Side-chain substitutions in a minibinder against an HRDC domain-containing protein

The target was an HRDC domain-containing protein from Verrucomicrobiota.

Target sequence: MPFAFFSIPAAARPEVAAELNAFLRSHRVLRVTQQWHENEGAWAFSVEYVDGVAGTGTPGSDKVDYKETLPPEQFALFARLRTLRKTISEREGTPVFAVFSNAQLAEIVQRGCQTLADLRSIPGVGESRVAKYGVEVLAALQEGGRPA

Starting binder sequence: SVSLSDLFDDEERESFIEFVRREIARNGRFTRADARRIARLYLDAADDPEAAARLYRLLLAMVR

All structures and outcomes were inferred from computer predictions rather than measured.

The first candidate carried Glu11Gln + Phe16Asn. In the starting binder, which served as the template, Glu11 formed salt bridges with target Arg82 and Arg85, and Phe16 lay against target Phe97. The model suggested that the pair greatly hindered recognition of the target. No reliable binding arrangement emerged, perhaps because the binder's first helix had lost both a complementary charge and a hydrophobic contact.

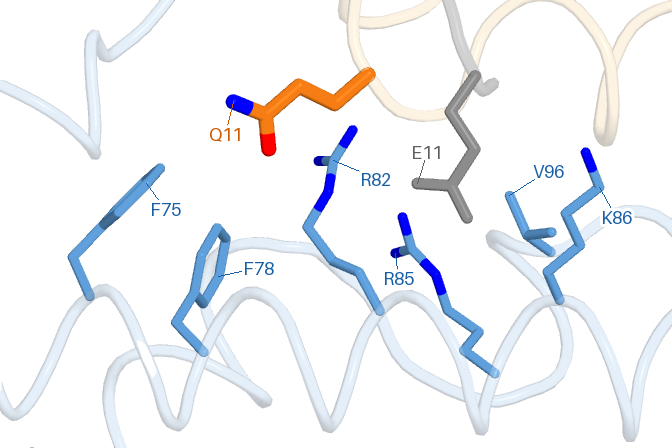
Glu11Gln on the template's pose near target Arg82 and Arg85, with the old side chain gray, the new one orange and target residues blue. Here and below, any dashes link polar atoms that lie close in one sampled model; some don't hold up in repeat predictions, and the text doesn't count them.

In Leu41Ala + Ala45Phe + Leu60Asp, the second helix lost Leu41, which touched target Ala98, and Ala45, which grazed target Phe97, Ser101 and Gln104. Leu60 had no lasting contact. Binding was expected to fall far below the template's. The pose was uncertain, but a bulky ring at 45 may have crowded the interface.

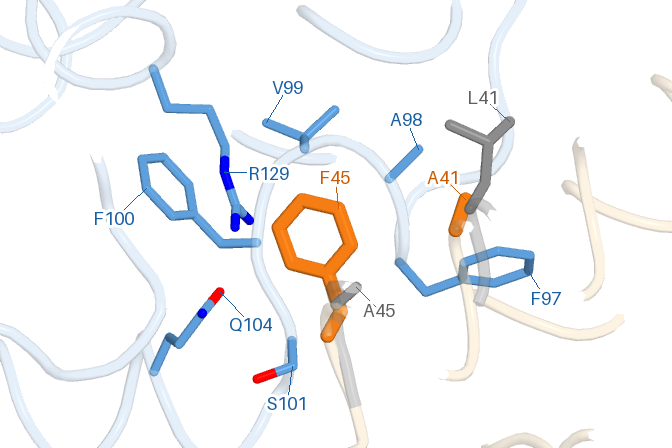
Ala45Phe and Leu41Ala on the template's pose near target Phe97, Ala98 and Ser101.

Phe8Asn + Phe16Asp + Arg22Tyr replaced two rings resting on target Phe97 and an arginine that skimmed target Ser89, Glu90 and Gly93. The predicted grip loosened sharply. The binder could not be placed reliably, plausibly because small polar groups covered the target's aromatic ring poorly.

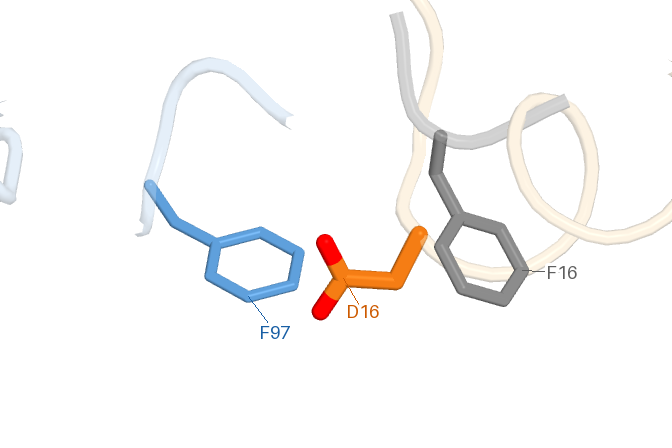
Phe16Asp on the template's pose beside target Phe97.

Glu11Met + Glu14Pro altered the glutamate paired with target Arg82 and Arg85 and another that had no steady partner. In brief, the prediction was much worse. No dependable pose remained. Methionine could not form salt bridges, and a proline within the first helix may have disrupted its backbone hydrogen bonds.

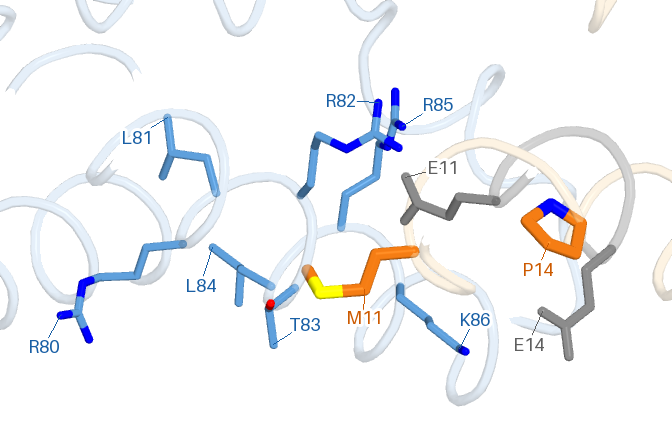
Glu11Met and Glu14Pro on the template's pose near target Arg82 and Arg85.

Phe8Tyr + Ala45Ser added hydroxyl groups to a loop residue lying on target Phe97 and a helix residue just brushing it. The model indicated that this impaired recognition. The new contacts were uncertain, although burying either hydroxyl without a hydrogen-bond partner could have been costly.

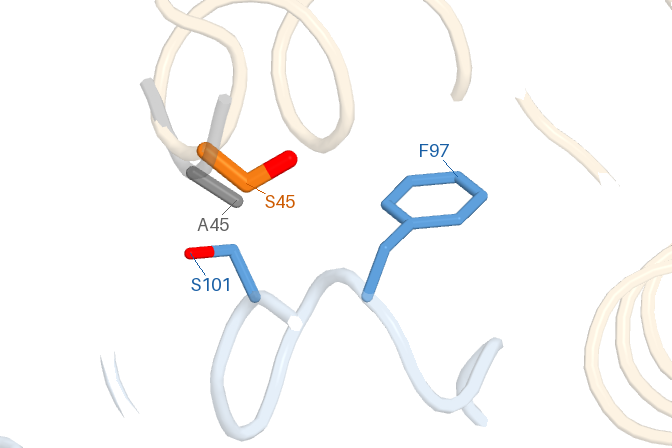
Ala45Ser on the template's pose near target Phe97 and Ser101.

Glu12Gly + Tyr56Ala removed a side chain that leaned on target Val96 and shortened one with no regular contact. Binding was expected to decrease relative to the template. Gly12 only grazed target Val96 and Phe97, and the binder shifted, bringing Arg13 onto target Leu24 and Ile38 onto target Phe97 while Phe19 left target Thr94. Glycine may have cost both packing and helix stability.

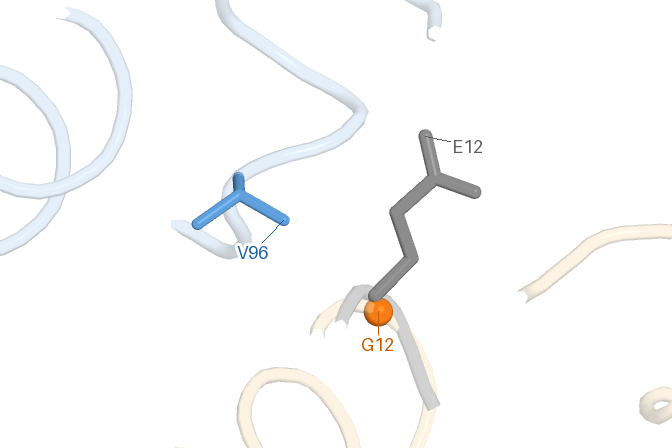
Glu12Gly beside target Val96, with the template laid onto the new pose.

Phe16Lys + Leu60Phe changed one partner of target Phe97 and a third-helix residue with no steady contact. The modelled grip weakened greatly, leaving no trustworthy pose. Like asparagine and aspartate, lysine was probably too polar for position 16, though none had been tested alone.

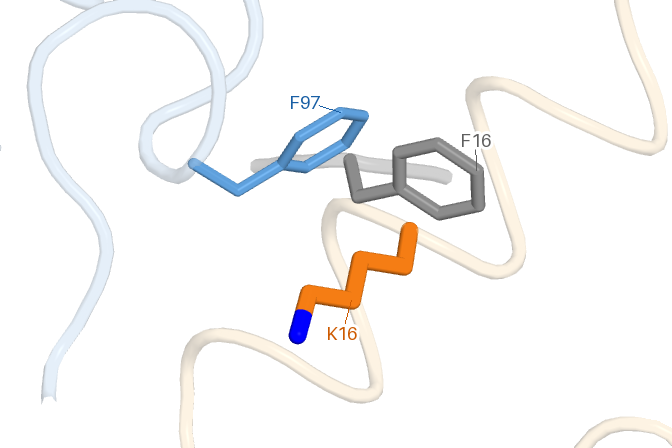
Phe16Lys beside target Phe97.

Of the residues replaced in Glu14Gln + Ser15Lys + Glu50Leu, only Ser15 engaged the target, sitting against its Val96 and hydrogen bonding to that residue's backbone and to target Ser89. The computed verdict was far worse. The binder found no convincing placement, perhaps because a long lysine could not fit where serine had.

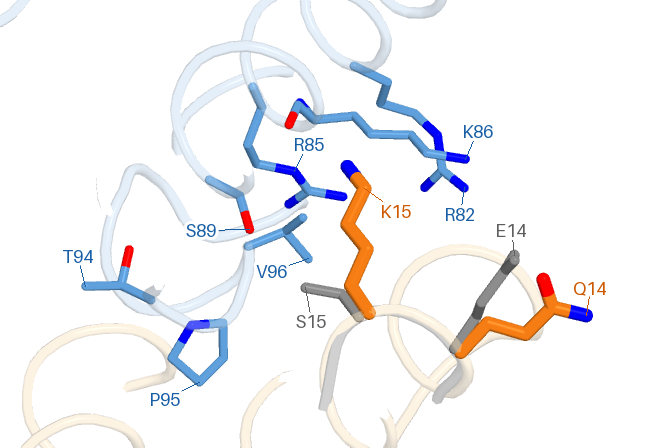
Ser15Lys and Glu14Gln on the template's pose near target Arg85, Ser89 and Val96.

Phe16Leu + Ala46Ile exchanged a ring on target Phe97 for an aliphatic group and enlarged a loop residue that had no stable partner. The model suggested that the pair enhanced recognition. In a shifted pose, Leu16 still met target Phe97, and Ile46 reached target Ser101. Keeping position 16 hydrophobic while extending the contact surface may have helped. This candidate became the template.

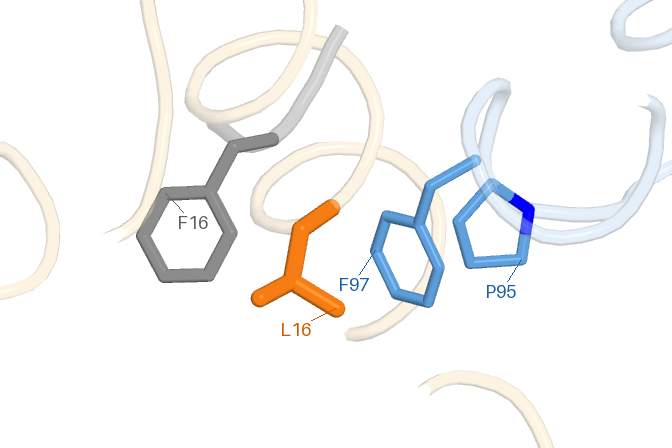
Phe16Leu near target Pro95 and Phe97.

Next came Glu11Asp + Leu41Met + Tyr56Arg. Glu11 had bridged target Arg82 and Arg85, Leu41 had touched target Ala98, and Tyr56 had no persistent contact. Binding was expected to rise above the template's. The pose moved again, with Asp11 keeping both salt bridges and adding a hydrogen bond to target Asn102, and Met41 lying on target Pro95 and Phe97. Binder Glu12 now bonded to the backbone of that asparagine, while Asp9 lost its salt bridge to target Arg82. The shorter acid and flexible methionine may have allowed a closer fit, and all three substitutions were carried forward.

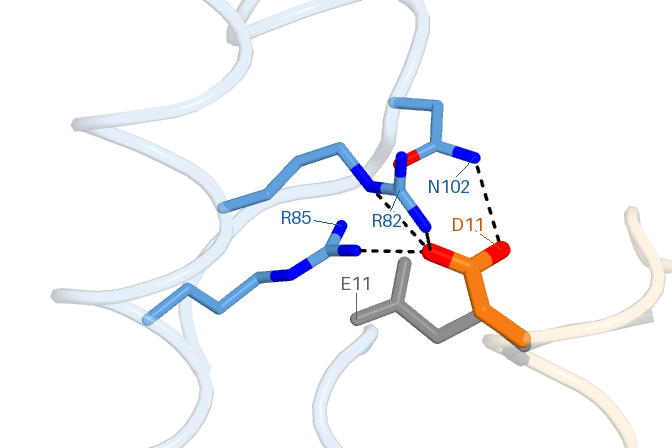
Glu11Asp near target Arg82, Arg85 and Asn102, with the previous template laid onto the new pose.

In Val2Ala + Asp10Pro, the valine had no steady contact and the aspartate only brushed target Thr58 and Lys63. The predicted grip tightened. Pro10 nestled against target Ser61 and Asp62, Asp9 bonded to the backbone of target Lys63 despite nearing the like-charged Asp62, and binder Arg13 settled on target Leu24. Proline is often well tolerated at the start of a helix, and here it may have steadied the local backbone. Both substitutions entered the template.

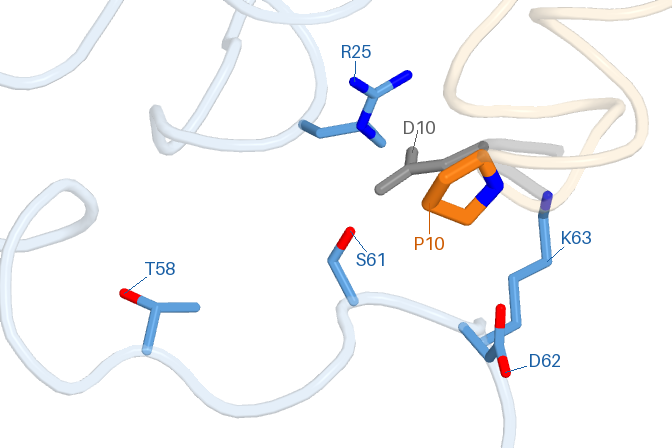
Asp10Pro near target Ser61, Asp62 and Lys63.

Arg13Lys + Phe19Tyr + Ala51Gly involved the arginine on target Leu24, a ring spanning target Gly93, Thr94 and Pro95, and an alanine without a regular partner. In a word, the prediction was neutral. Tyr19 kept the ring's contacts, but Lys13 lost the arginine's. As the pose shifted, the hold on target Asp62 and Lys63 lessened while binder Met41 gained target Phe97, possibly in compensation. The template was retained.

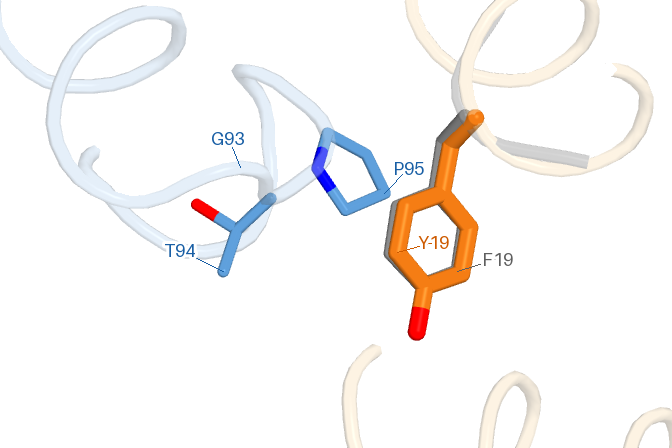
Phe19Tyr near target Gly93, Thr94 and Pro95, with the template laid onto the new pose.

Pro10Asp + Met41Leu + Tyr42Phe replaced the proline on target Ser61 and Asp62, the methionine now on target Thr94 and Pro95, and a tyrosine on target Phe97. The model pointed to poorer recognition. Asp10 formed a salt bridge with target Lys63, Leu41 returned to target Ala98, and Phe42 kept the aromatic contact. However, Asp9 lost its bond to the target backbone, and Arg13 left target Leu24 and approached the like-charged Lys63. These changes may have outweighed the new salt bridge.

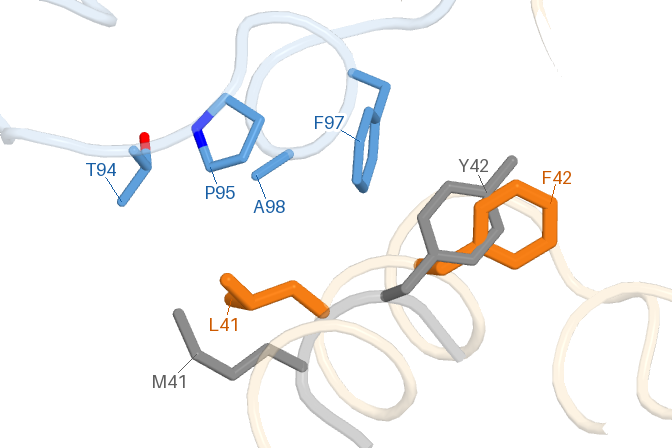
Met41Leu and Tyr42Phe near target Thr94, Pro95, Phe97 and Ala98.

Phe19Tyr + Arg40Glu modified the ring over target Gly93, Thr94 and Pro95 and reversed a charge that had no steady partner. Binding was expected to stay level with the template, which was kept. Tyr19 covered the same loop, and Met41 traded target Thr94 for Phe97. Either aromatic ring apparently served at position 19.

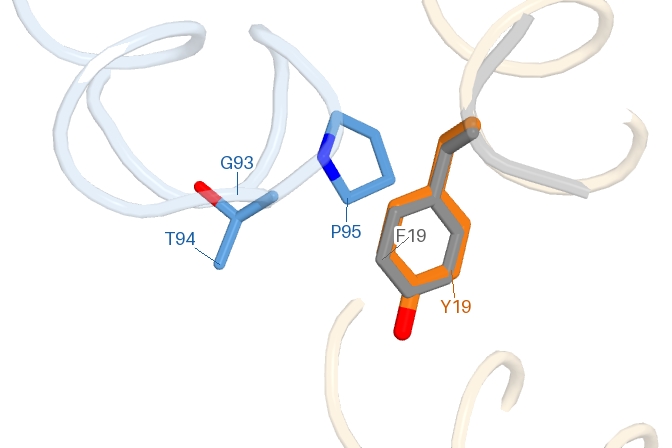
Phe19Tyr beside target Gly93, Thr94 and Pro95.

Arg13Lys + Phe19Tyr + Met62Leu again altered the partners of target Leu24 and that loop. The third-helix Met62 had rested on target Gln34, Gln35 and Trp43, with a backbone hydrogen bond to target Trp36. The modelled grip neither tightened nor loosened, and the template stood. Lys13 and Leu62 made no lasting contacts, and the shifted binder lost contacts with target Leu20, Asn21 and Arg25 while Met41 gained target Phe97. The contacts did not explain why these losses cost so little.

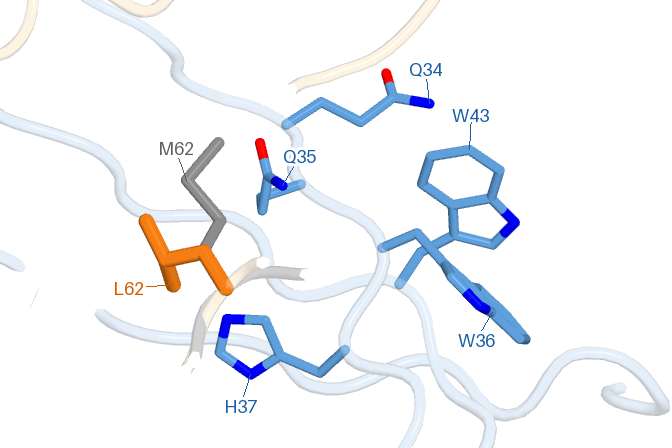
Met62Leu near target Gln34, Gln35, Trp36 and Trp43.

In Ser15Glu + Arg29Gln + Phe30Ser, the serine had bonded to the backbone of target Val96. Both loop residues had lain against target Trp36, and Arg29 had also paired with target Glu38. Simply put, the prediction was much worse. No reliable pose survived. Glutamate, like lysine, may have been too large for position 15, although the loop substitutions could equally have been responsible.

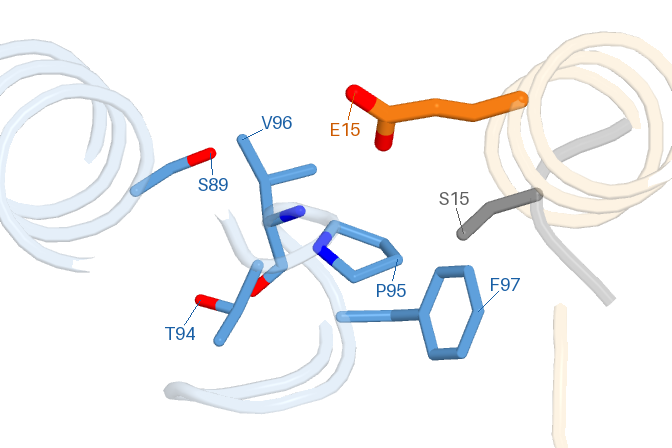
Ser15Glu near target Ser89, Pro95 and Val96.

Glu14Leu + Met62Gln replaced a glutamate that now touched target Asn21 and paired with target Arg25, along with the methionine on target Gln34, Gln35 and Trp43. The model suggested essentially unchanged recognition, so the template remained. Leu14 kept target Asn21 without the salt bridge, and Gln62 hydrogen bonded to the backbone of target Gln34 and Gln35. These bonds, with Ile46 reaching target Phe97, may have offset packing lost by binder Ile17 and Arg29.

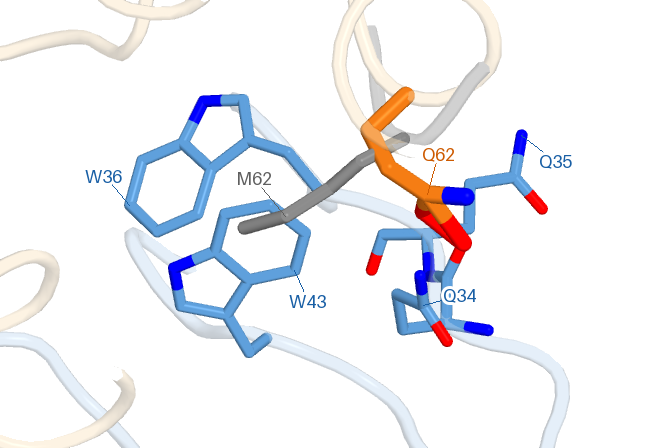
Met62Gln near target Gln34, Gln35, Trp36 and Trp43.

The best design overall carried Val2Ala + Asp10Pro + Glu11Asp + Phe16Leu + Leu41Met + Ala46Ile + Tyr56Arg. It was predicted to bind far better than the starting binder, with a confidently modelled interface.

Final binder sequence: SASLSDLFDPDERESLIEFVRREIARNGRFTRADARRIARMYLDAIDDPEAAARLRRLLLAMVR

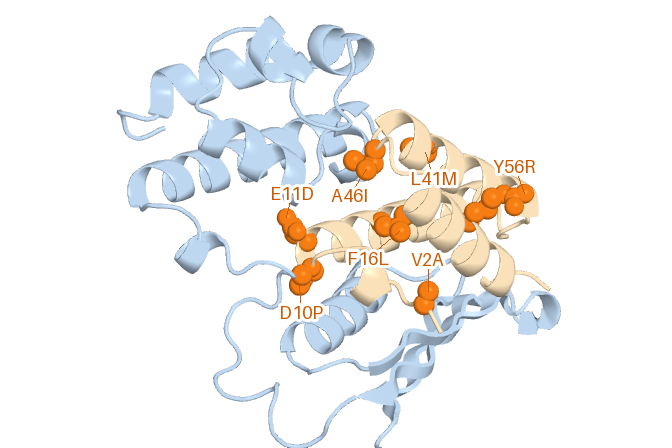
The final complex, with the target pale blue, the binder pale orange and the side chains that differ from the start as orange spheres.

The predictions favored acidic binder residues at 11 and 12, facing target Arg82, Arg85 and Asn102, preceded by proline at 10, and a small serine at 15 against target Val96. They also favored hydrophobic cover for the target from Gly93 to Ser101, supplied by aromatic rings at binder positions 8, 19 and 42, methionine at 41, a small alanine at 45 and isoleucine at 46. Leucine was accepted at 16, and binder Arg29 and Phe30 held target Trp36, whereas positions 13 and 62 tolerated the replacements tried.

Because substitutions always came in groups, their individual effects remained inferences. With that caution, the predictions argued against polar residues at binder positions 8 and 16, a neutral residue at 11, glycine or proline within the first helix at 12 or 14, long charged side chains at 15, and bulkier or more polar groups at 45.